Designing a minibinder against the phosphatase SixA

The surface this binder covers on SixA, a phosphohistidine phosphatase, is made mostly of loops. At one end, arginines and histidines cluster beside a short stretch of serine and proline. At the other, a helix leads into a loop bearing a tyrosine. The binder is an 88-residue helical miniprotein that lays its third helix across this surface.

The target sequence is MPGVKLYVLRHGKSPSSAEARVTSDFDRPLAAEGRDAVRKAASFLAAKGARPALILASPLVRAQQTAVEAAGRLVPKPAVRTYPPLENQMSGMDLFRHLSEEELPPEVILVGHQPQLGDLASYLTGKYFSLKPGGLIAVQTDGKGKAELLWSANPSDYPA

The starting binder is DRRFRRVLREMARFRRRFRRAQRRGPLTPRQIERWYREFVRLLRRNGIDVDGLGEPPRFDEDNSNVYEDLLDYMQKARFFYTQEYLRQ

The predicted pose of the binder on its target:
């Protein structure tokens, strides 16, 4: 997948399972603050000139809600597809191998979790990232298992 | 080098034990703090500069991401340990 721009997006802030009254981490939803940060992340992407046609998202509820929220703020609206490899179980290198088997459009958002998203970005760029909920890392792949870091941002970097 | 690989395997085994503990039932922030202290001991006995890794995760009840944050801290330790080895 040479030349593909990957935008990794950590799911937005979520309440604890107890606060959300759910019995499983899988089901923890976004908090209102988390939805707000995701809307700002999508606006930040648009301001950077990002035009992703596709969002791949972890099956976990907070990741799905993050993907839907981001998609609703982007024009043209990207398609959202559930992508189980983003469940924070495999390494960034193994995640990249799975992504390399996909037929991806030129720009893709990946919605998932730490440490997997940071590990993917570190594998590709050789840099360390402190990725907060609702934060973004943008890289451009070279098709050889490396990428150029384009930029990164956390919600404190987003305009009000 | 055999020491470098041994330390990486030790970190990986620790991370697998931590993930397994969480899968058996969600760990409380206090329980995760105990895992953090054990991980710091692992780092220190292997000569790794813990102070250089920056702030530990927040272990208060208000941090709903404490599990992911400790996993991320362990990944940070692995990353910088590897970078230091590669610079030699």
């Amino acid at each position: 997948m040479p030349g593909v721009k990957l935008y990794v997006l950590r799911h937005g802030k979520s309440p604890s399972s107890a606060e959300a009254r759910v019995t499983s981490d899988f089901d923890r939803p976004l908090a209102a603050e988390g939805r707000d940060a995701v809307r700002k992340a999508a606006s930040f992407l648009a301001a950077k000139g990002a035009r992703p046609a596709l969002i791949l998202a972890s099956p976990l509820v907070r990741a799905q809600q993050t993907a839907v929220e981001a998609a609703g703020r982007l024009v043209p609206k990207p398609a959202v597809r559930t992508y189980p490899p983003l469940e924070n179980q495999m390494s960034g290198m193994d995640l990249f191998r799975h992504l390399s088997e996909e037929e991806l459009p030129p720009e893709v958002i990946l919605v998932g979790h730490q440490p997997q998203l940071g590990d993917l970005a570190s594998y590709l760029t050789g840099k360390y990232f402190s990725l907060k909920p609702g934060g973004l890392i943008a890289v451009q792949t070279d098709g050889k298992g490396k990428a150029e870091l384009l930029w990164s941002a956390n919600p404190s970097d987003y305009p009000a | 080098d055999r020491r470098f690989r041994r330390v990486l395997r030790e970190m990986a085994r620790f991370r697998r034990r931590f993930r397994r503990a969480q899968r058996r039932g969600p760990l409380t922030p206090r329980q995760i703090e105990r895992w953090y202290r054990e991980f710091v001991r692992l780092l220190r006995r292997n000569g790794i500069d813990v102070d250089g890794l920056g702030e530990p995760p927040r272990f208060d009840e208000d941090n709903s991401n404490v599990y992911e944050d400790l996993l991320d801290y362990m990944q940070k330790a692995r990353f910088f340990y590897t970078q230091e080895y590669l610079r030699q």

Every structure and outcome here is a computational prediction, untested by experiment.

At the start, the binder's Glu68 and Asp69 face the target's basic cluster, with Ser64 on a nearby binder loop. Leu71, Asp72, Gln75, Lys76, Phe79 and Phe80 continue the interface along the binder's third helix, and Arg19 reaches over from its first. Each variant makes one swap in the best design so far and is compared with it. A swap is carried forward only if it improves on that design.

Would Q75K help or hurt the predicted interaction with the target? It hurts. The binder's Gln75 rests against the target's Pro115 and hydrogen-bonds to Asp119. Lysine touches both but loses the hydrogen bond, and no salt bridge replaces it. Elsewhere, binder Asp72 gains a hydrogen bond to target Tyr128, while binder Phe79 loses touch with target Ser122. A well-placed amide seems to be worth more here than a nearby opposite charge.

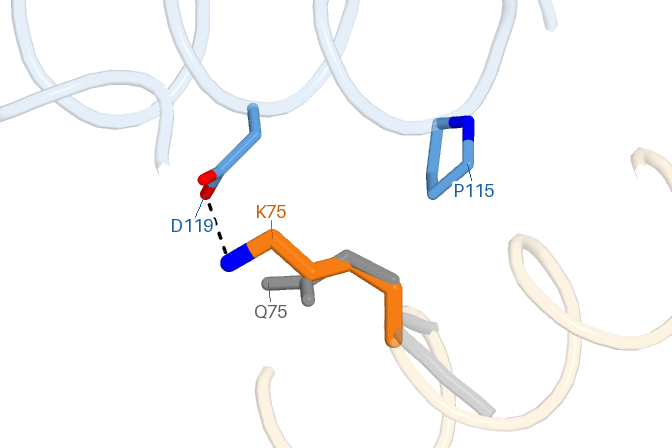
Q75K beside target Pro115 and Asp119, with the old side chain in gray, the new one in orange and target residues in blue. These views use one predicted model apiece and draw its polar contacts as dashes; the description keeps to bonds found in a majority of the models.

Is F80V predicted to be beneficial, detrimental or neutral? Strongly detrimental. The binder's Phe80 lies against the target's Tyr128, whereas valine makes no lasting contact with the target. Valine is still hydrophobic, but it is probably too short to reach the tyrosine ring.

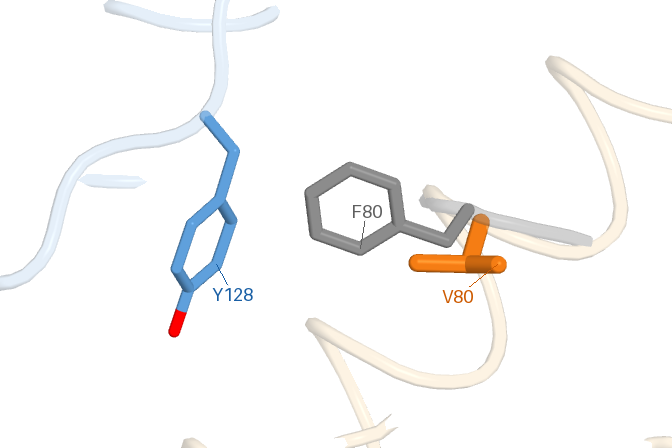
F80V beside target Tyr128.

What does R19Y do to modelled binding? It weakens it greatly. From the binder's first helix, Arg19 hydrogen-bonds to the backbone of target Asn88. Tyrosine instead leans on the neighbouring Gln89 and hydrogen-bonds there. That trade does not obviously explain so large a loss, though arginine's flexible reach or its charge may matter.

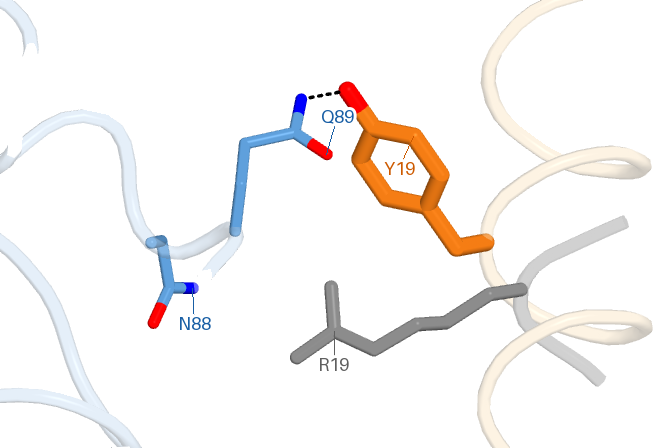
R19Y with target Asn88 and Gln89.

Should we expect L71E to help or hurt the interaction? To hurt, and badly. The binder's Leu71 sits against the target's Pro115. Glutamate keeps that contact, but binder Glu68, a helical turn away, loses its hydrogen bond to target His113. A charged group is likely a poor partner for proline's nonpolar ring, and it may also unsettle the neighbouring acid.

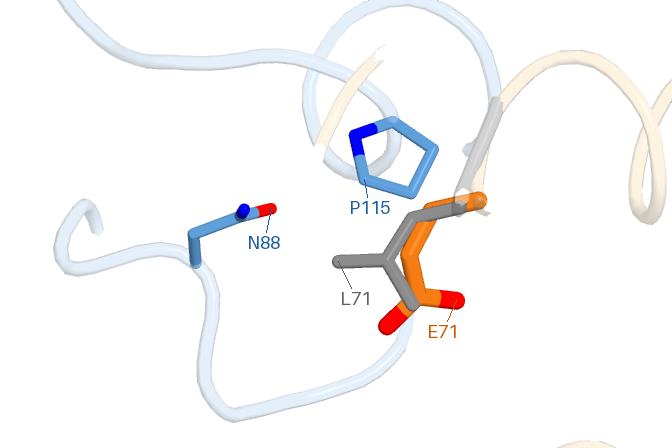
L71E with target Asn88 and Pro115.

Which word fits the prediction for S64P: beneficial, detrimental or neutral? Detrimental. In the binder's loop, Ser64 hydrogen-bonds to the backbone of target Ser14 and nestles against Pro15 and Ser16, while its own backbone bonds to target Arg28. Proline still touches this stretch and keeps the Arg28 bond, but loses the bond to Ser14. Its rigid, nonpolar ring may be ill suited to this polar spot.

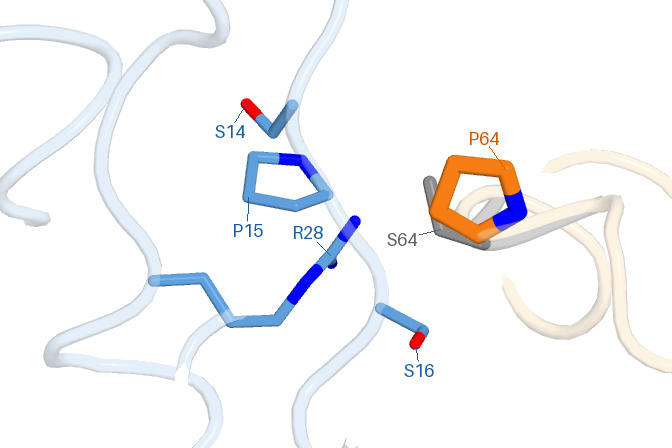
S64P among target Ser14, Pro15, Ser16 and Arg28.

What does F79L do to predicted binding? It weakens it sharply. The binder's Phe79 spreads across the target's Ser122, Gly126, Lys127 and Tyr128. With leucine, the binder can no longer be placed reliably on the target, so there are no new contacts to read. A plausible explanation is that this patch needs the broad face of a ring.

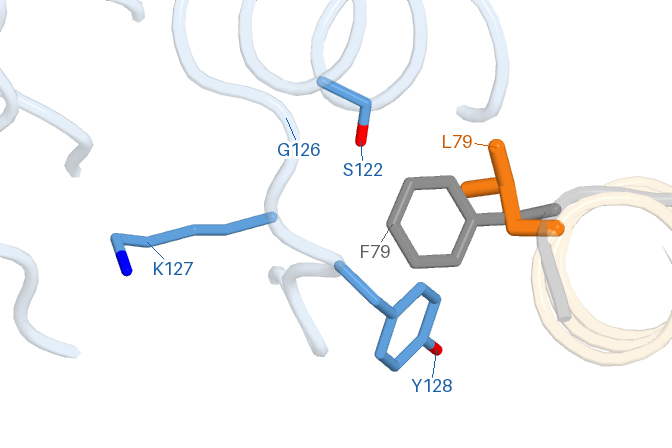
F79L with target Ser122, Gly126, Lys127 and Tyr128.

Would F79I help or hurt the computed interaction? It hurts severely. Isoleucine replaces the same ring with a branched aliphatic group, and again the binder's position becomes uncertain. Hydrophobicity alone appears insufficient for the patch around target Gly126.

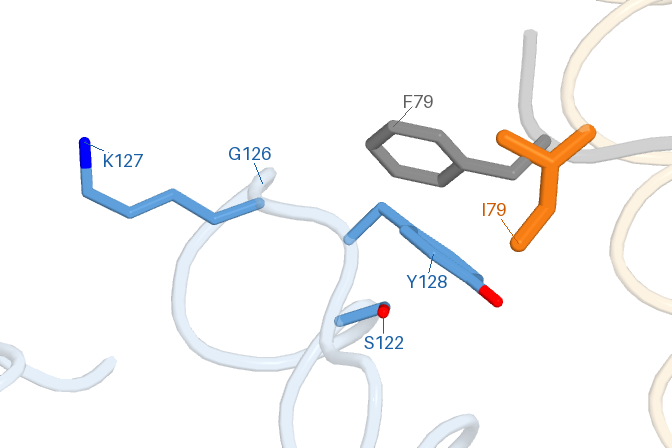
F79I with target Ser122, Gly126, Lys127 and Tyr128.

Is the expected effect of S64F beneficial, detrimental or neutral? Very detrimental. Phenylalanine preserves the binder loop's contacts with target Pro15 and Ser16 and its backbone bond to Arg28, but gives up serine's hydrogen bond to target Ser14. With so much retained, the contacts hardly explain the size of the drop. A bulky, nonpolar ring may be difficult to accommodate between these loops.

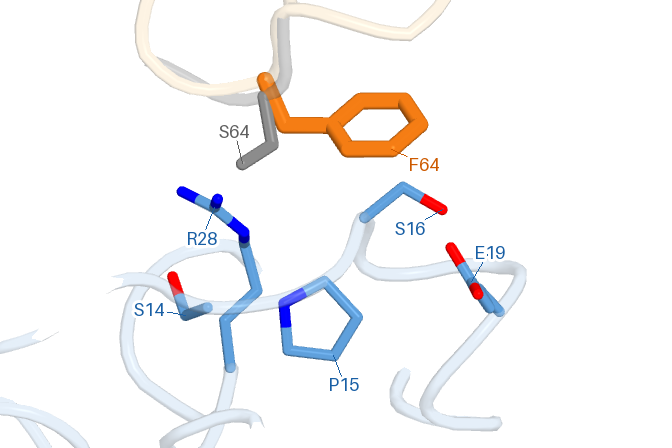
S64F among target Ser14, Pro15, Ser16, Glu19 and Arg28.

What does F79W do to binding? Nothing notable: predicted binding holds steady. Tryptophan covers target Ser122, Gly126, Lys127 and Tyr128 just as phenylalanine does, which supports the idea that a flat aromatic face is what counts here. Since the larger ring brings no clear gain, the binder keeps Phe79.

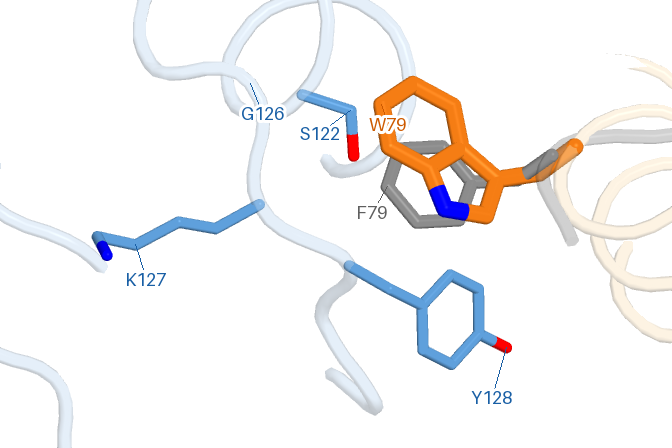
F79W with target Ser122, Gly126, Lys127 and Tyr128.

Would D72A help or hurt the modelled interaction? It helps. The binder's Asp72, on the third helix, hydrogen-bonds to the target's Gln114, while alanine only grazes Gln114, Pro115 and Tyr128. Why would losing a bond help? Pulling a charged group away from water is costly, and this bond may not repay the cost. Alanine also favors a helix more than aspartate does. This variant becomes the best design so far, and Ala72 is carried forward.

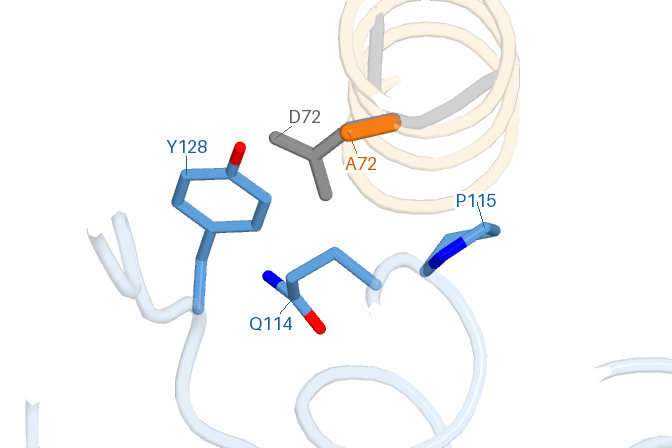
D72A near target Gln114, Pro115 and Tyr128.

Does F79M come out beneficial, detrimental or neutral? Detrimental, by a wide predicted margin. Where the binder's phenylalanine spans the target patch that includes Gly126, Lys127 and Tyr128, methionine holds on to Tyr128 alone. Its slim, flexible chain apparently cannot stand in for a ring, in keeping with the results for leucine and isoleucine.

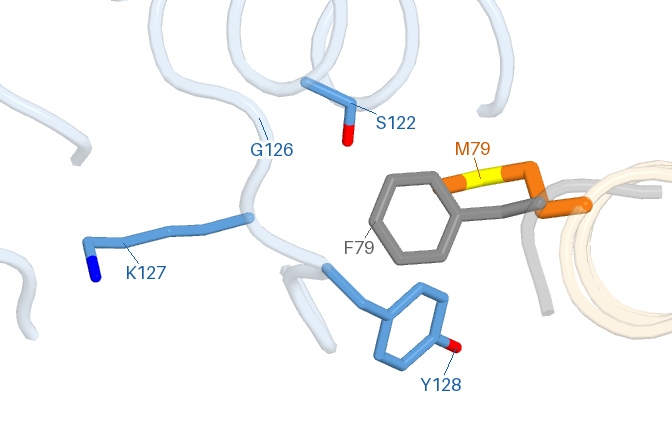
F79M with target Ser122, Gly126, Lys127 and Tyr128.

How does S64D change computed binding? Hardly at all, so the binder keeps Ser64. In the best design so far, serine's side chain hydrogen-bonds to target Arg28 as well as to the Ser14 backbone. Aspartate loses those bonds and the Ser16 contact, but sits against target Ser14 and Pro15 and retains the backbone bond to Arg28. Binder Phe79 also slips away from target Gly126. Set beside proline and phenylalanine, this suggests that being small and polar matters more at binder position 64 than any particular side-chain bond.

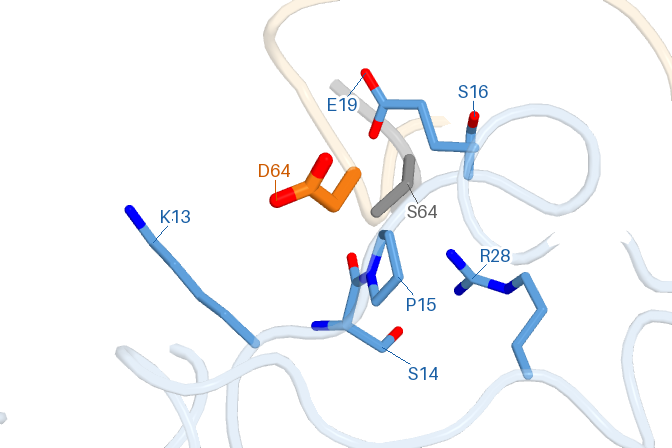
S64D among target Lys13, Ser14, Pro15, Ser16, Glu19 and Arg28.

Is N65D predicted to help or hurt the interaction? To help. Asn65, in the same binder loop, only brushes the target's Arg10, His11, Arg28 and Pro133. Aspartate is nearly the same shape but negatively charged, and it forms a salt bridge with Arg28, the likely source of the gain. The best design so far now carries both Asp65 and Ala72.

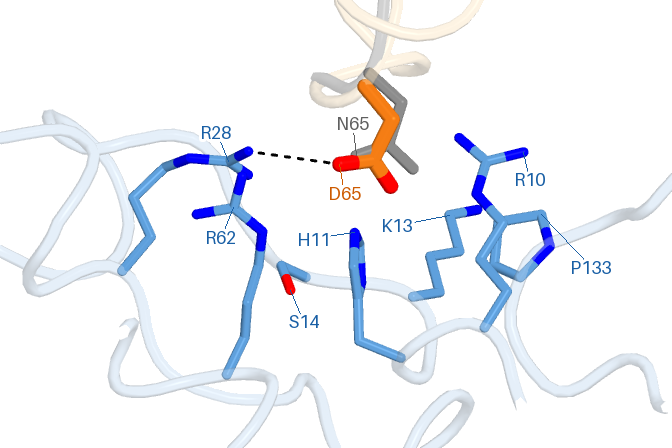
N65D with target Arg10, His11, Lys13, Ser14, Arg28, Arg62 and Pro133.

Is the modelled effect of E68Y beneficial, detrimental or neutral? Detrimental. The binder's Glu68 reaches into the target's basic cluster, forming salt bridges with Arg10 and Arg62 and both touching and hydrogen-bonding to His11 and His113. Tyrosine leaves these partners to lie against target Asp25 and hydrogen-bond with it. That seems poor compensation for taking a negative charge out of a site so well arranged to hold one.

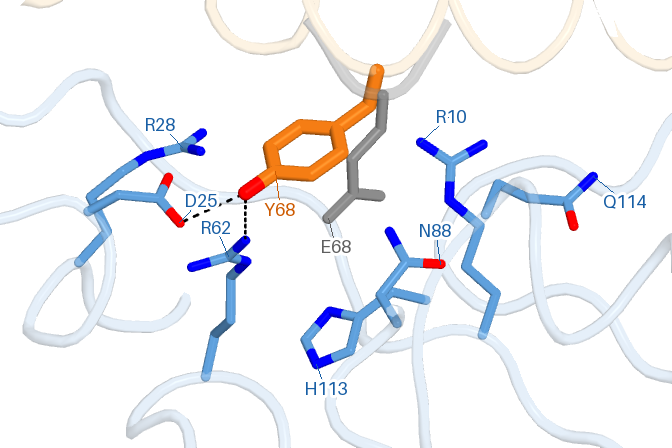
E68Y with target Arg10, Asp25, Arg28, Arg62, Asn88, His113 and Gln114.

What does E68K do to expected binding? It weakens it drastically. No dependable arrangement of the complex emerges, so lysine's contacts are unknown. The swap removes glutamate's salt bridges and presumably adds repulsion, by offering a positive charge to the target's Arg10 and Arg62.

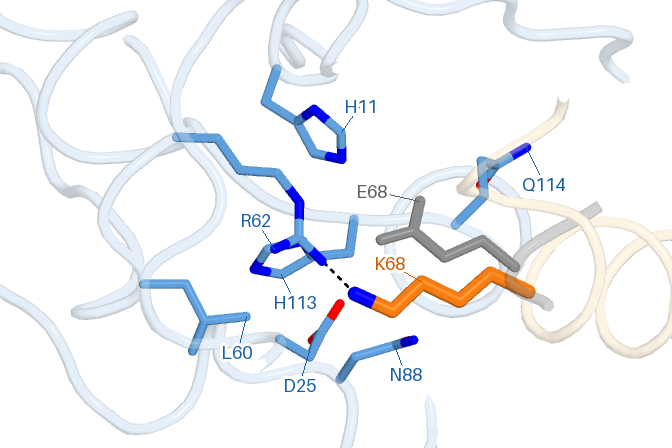
E68K with target His11, Asp25, Leu60, Arg62, Asn88, His113 and Gln114.

Would E68S help or hurt the predicted interaction? It hurts. Serine makes only glancing contact with target Arg10 and Gln114, and glutamate's network of salt bridges and hydrogen bonds is gone. Charge looks like the common thread at this position: a neutral side chain, large or small, sets the design back, and a positive one does much more harm.

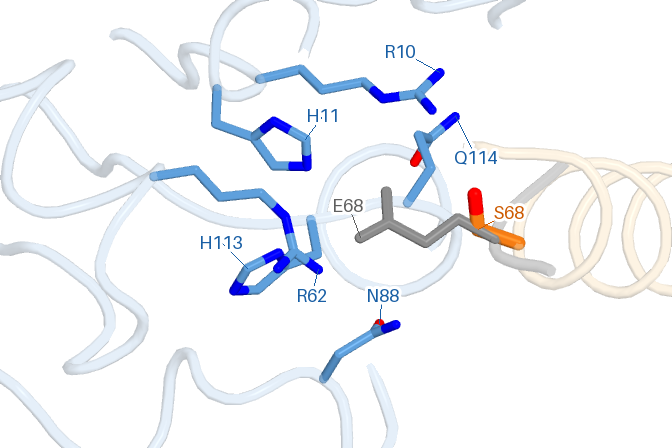
E68S with target Arg10, His11, Arg62, Asn88, His113 and Gln114.

Is K76F computed to be beneficial, detrimental or neutral? Heavily detrimental. The binder's Lys76 lies along target Tyr128, and phenylalanine does too. Other contacts shift, however. Binder Ser64 gains a hydrogen bond to the backbone of target Ser16, and binder Glu68 now touches target Gln114, but the binder's Phe79 and Phe80 lose contact with target Lys127 and Tyr128, respectively. The added ring may crowd out the ones already there.

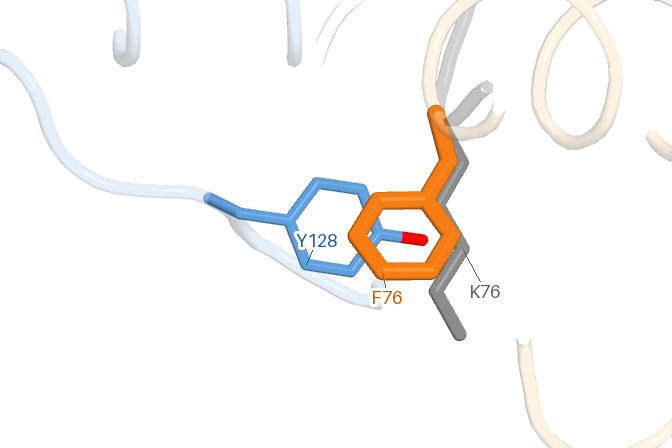
K76F beside target Tyr128.

The best design overall is N65D+D72A. It is predicted to be far better than the starting binder, and its interface is modelled with confidence.

Its sequence is DRRFRRVLREMARFRRRFRRAQRRGPLTPRQIERWYREFVRLLRRNGIDVDGLGEPPRFDEDNSDVYEDLLAYMQKARFFYTQEYLRQ

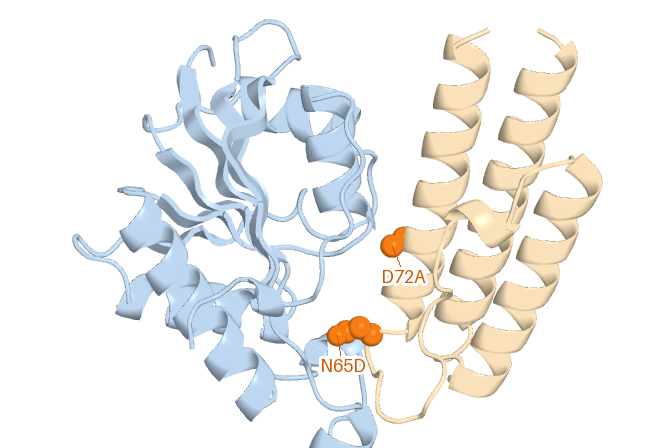
The whole final complex, with the target in pale blue, the binder in pale orange and the side chains changed by N65D+D72A as orange spheres.

So what does SixA want from a binder? At the basic end of the site, the predictions favor well-placed acids. Binder Glu68 engages target Arg10, Arg62, His11 and His113, and binder Asp65 pairs with target Arg28. Binder Asp69 also bridges to target Arg10, though no variant tests it. Next door, binder position 64 does best with a small polar residue, serine or aspartate. Acids are not favored everywhere, though: around target Gln114 and Pro115, the binder fares better with leucine at 71 and alanine at 72.

At the other end, the predictions favor aromatic rings on the binder: phenylalanine or tryptophan at 79 to cover the patch from target Ser122 to Tyr128, and phenylalanine at 80 to reach that tyrosine. They also favor keeping binder Lys76 beside those rings, Gln75 for its bond to target Asp119, and Arg19 for its bond to the backbone of target Asn88. The binder changes they warn against are removing or, above all, reversing the charge at 68, putting non-aromatic side chains at 79 or a short one at 80, placing proline or a bulky ring at 64, and adding another ring at 76.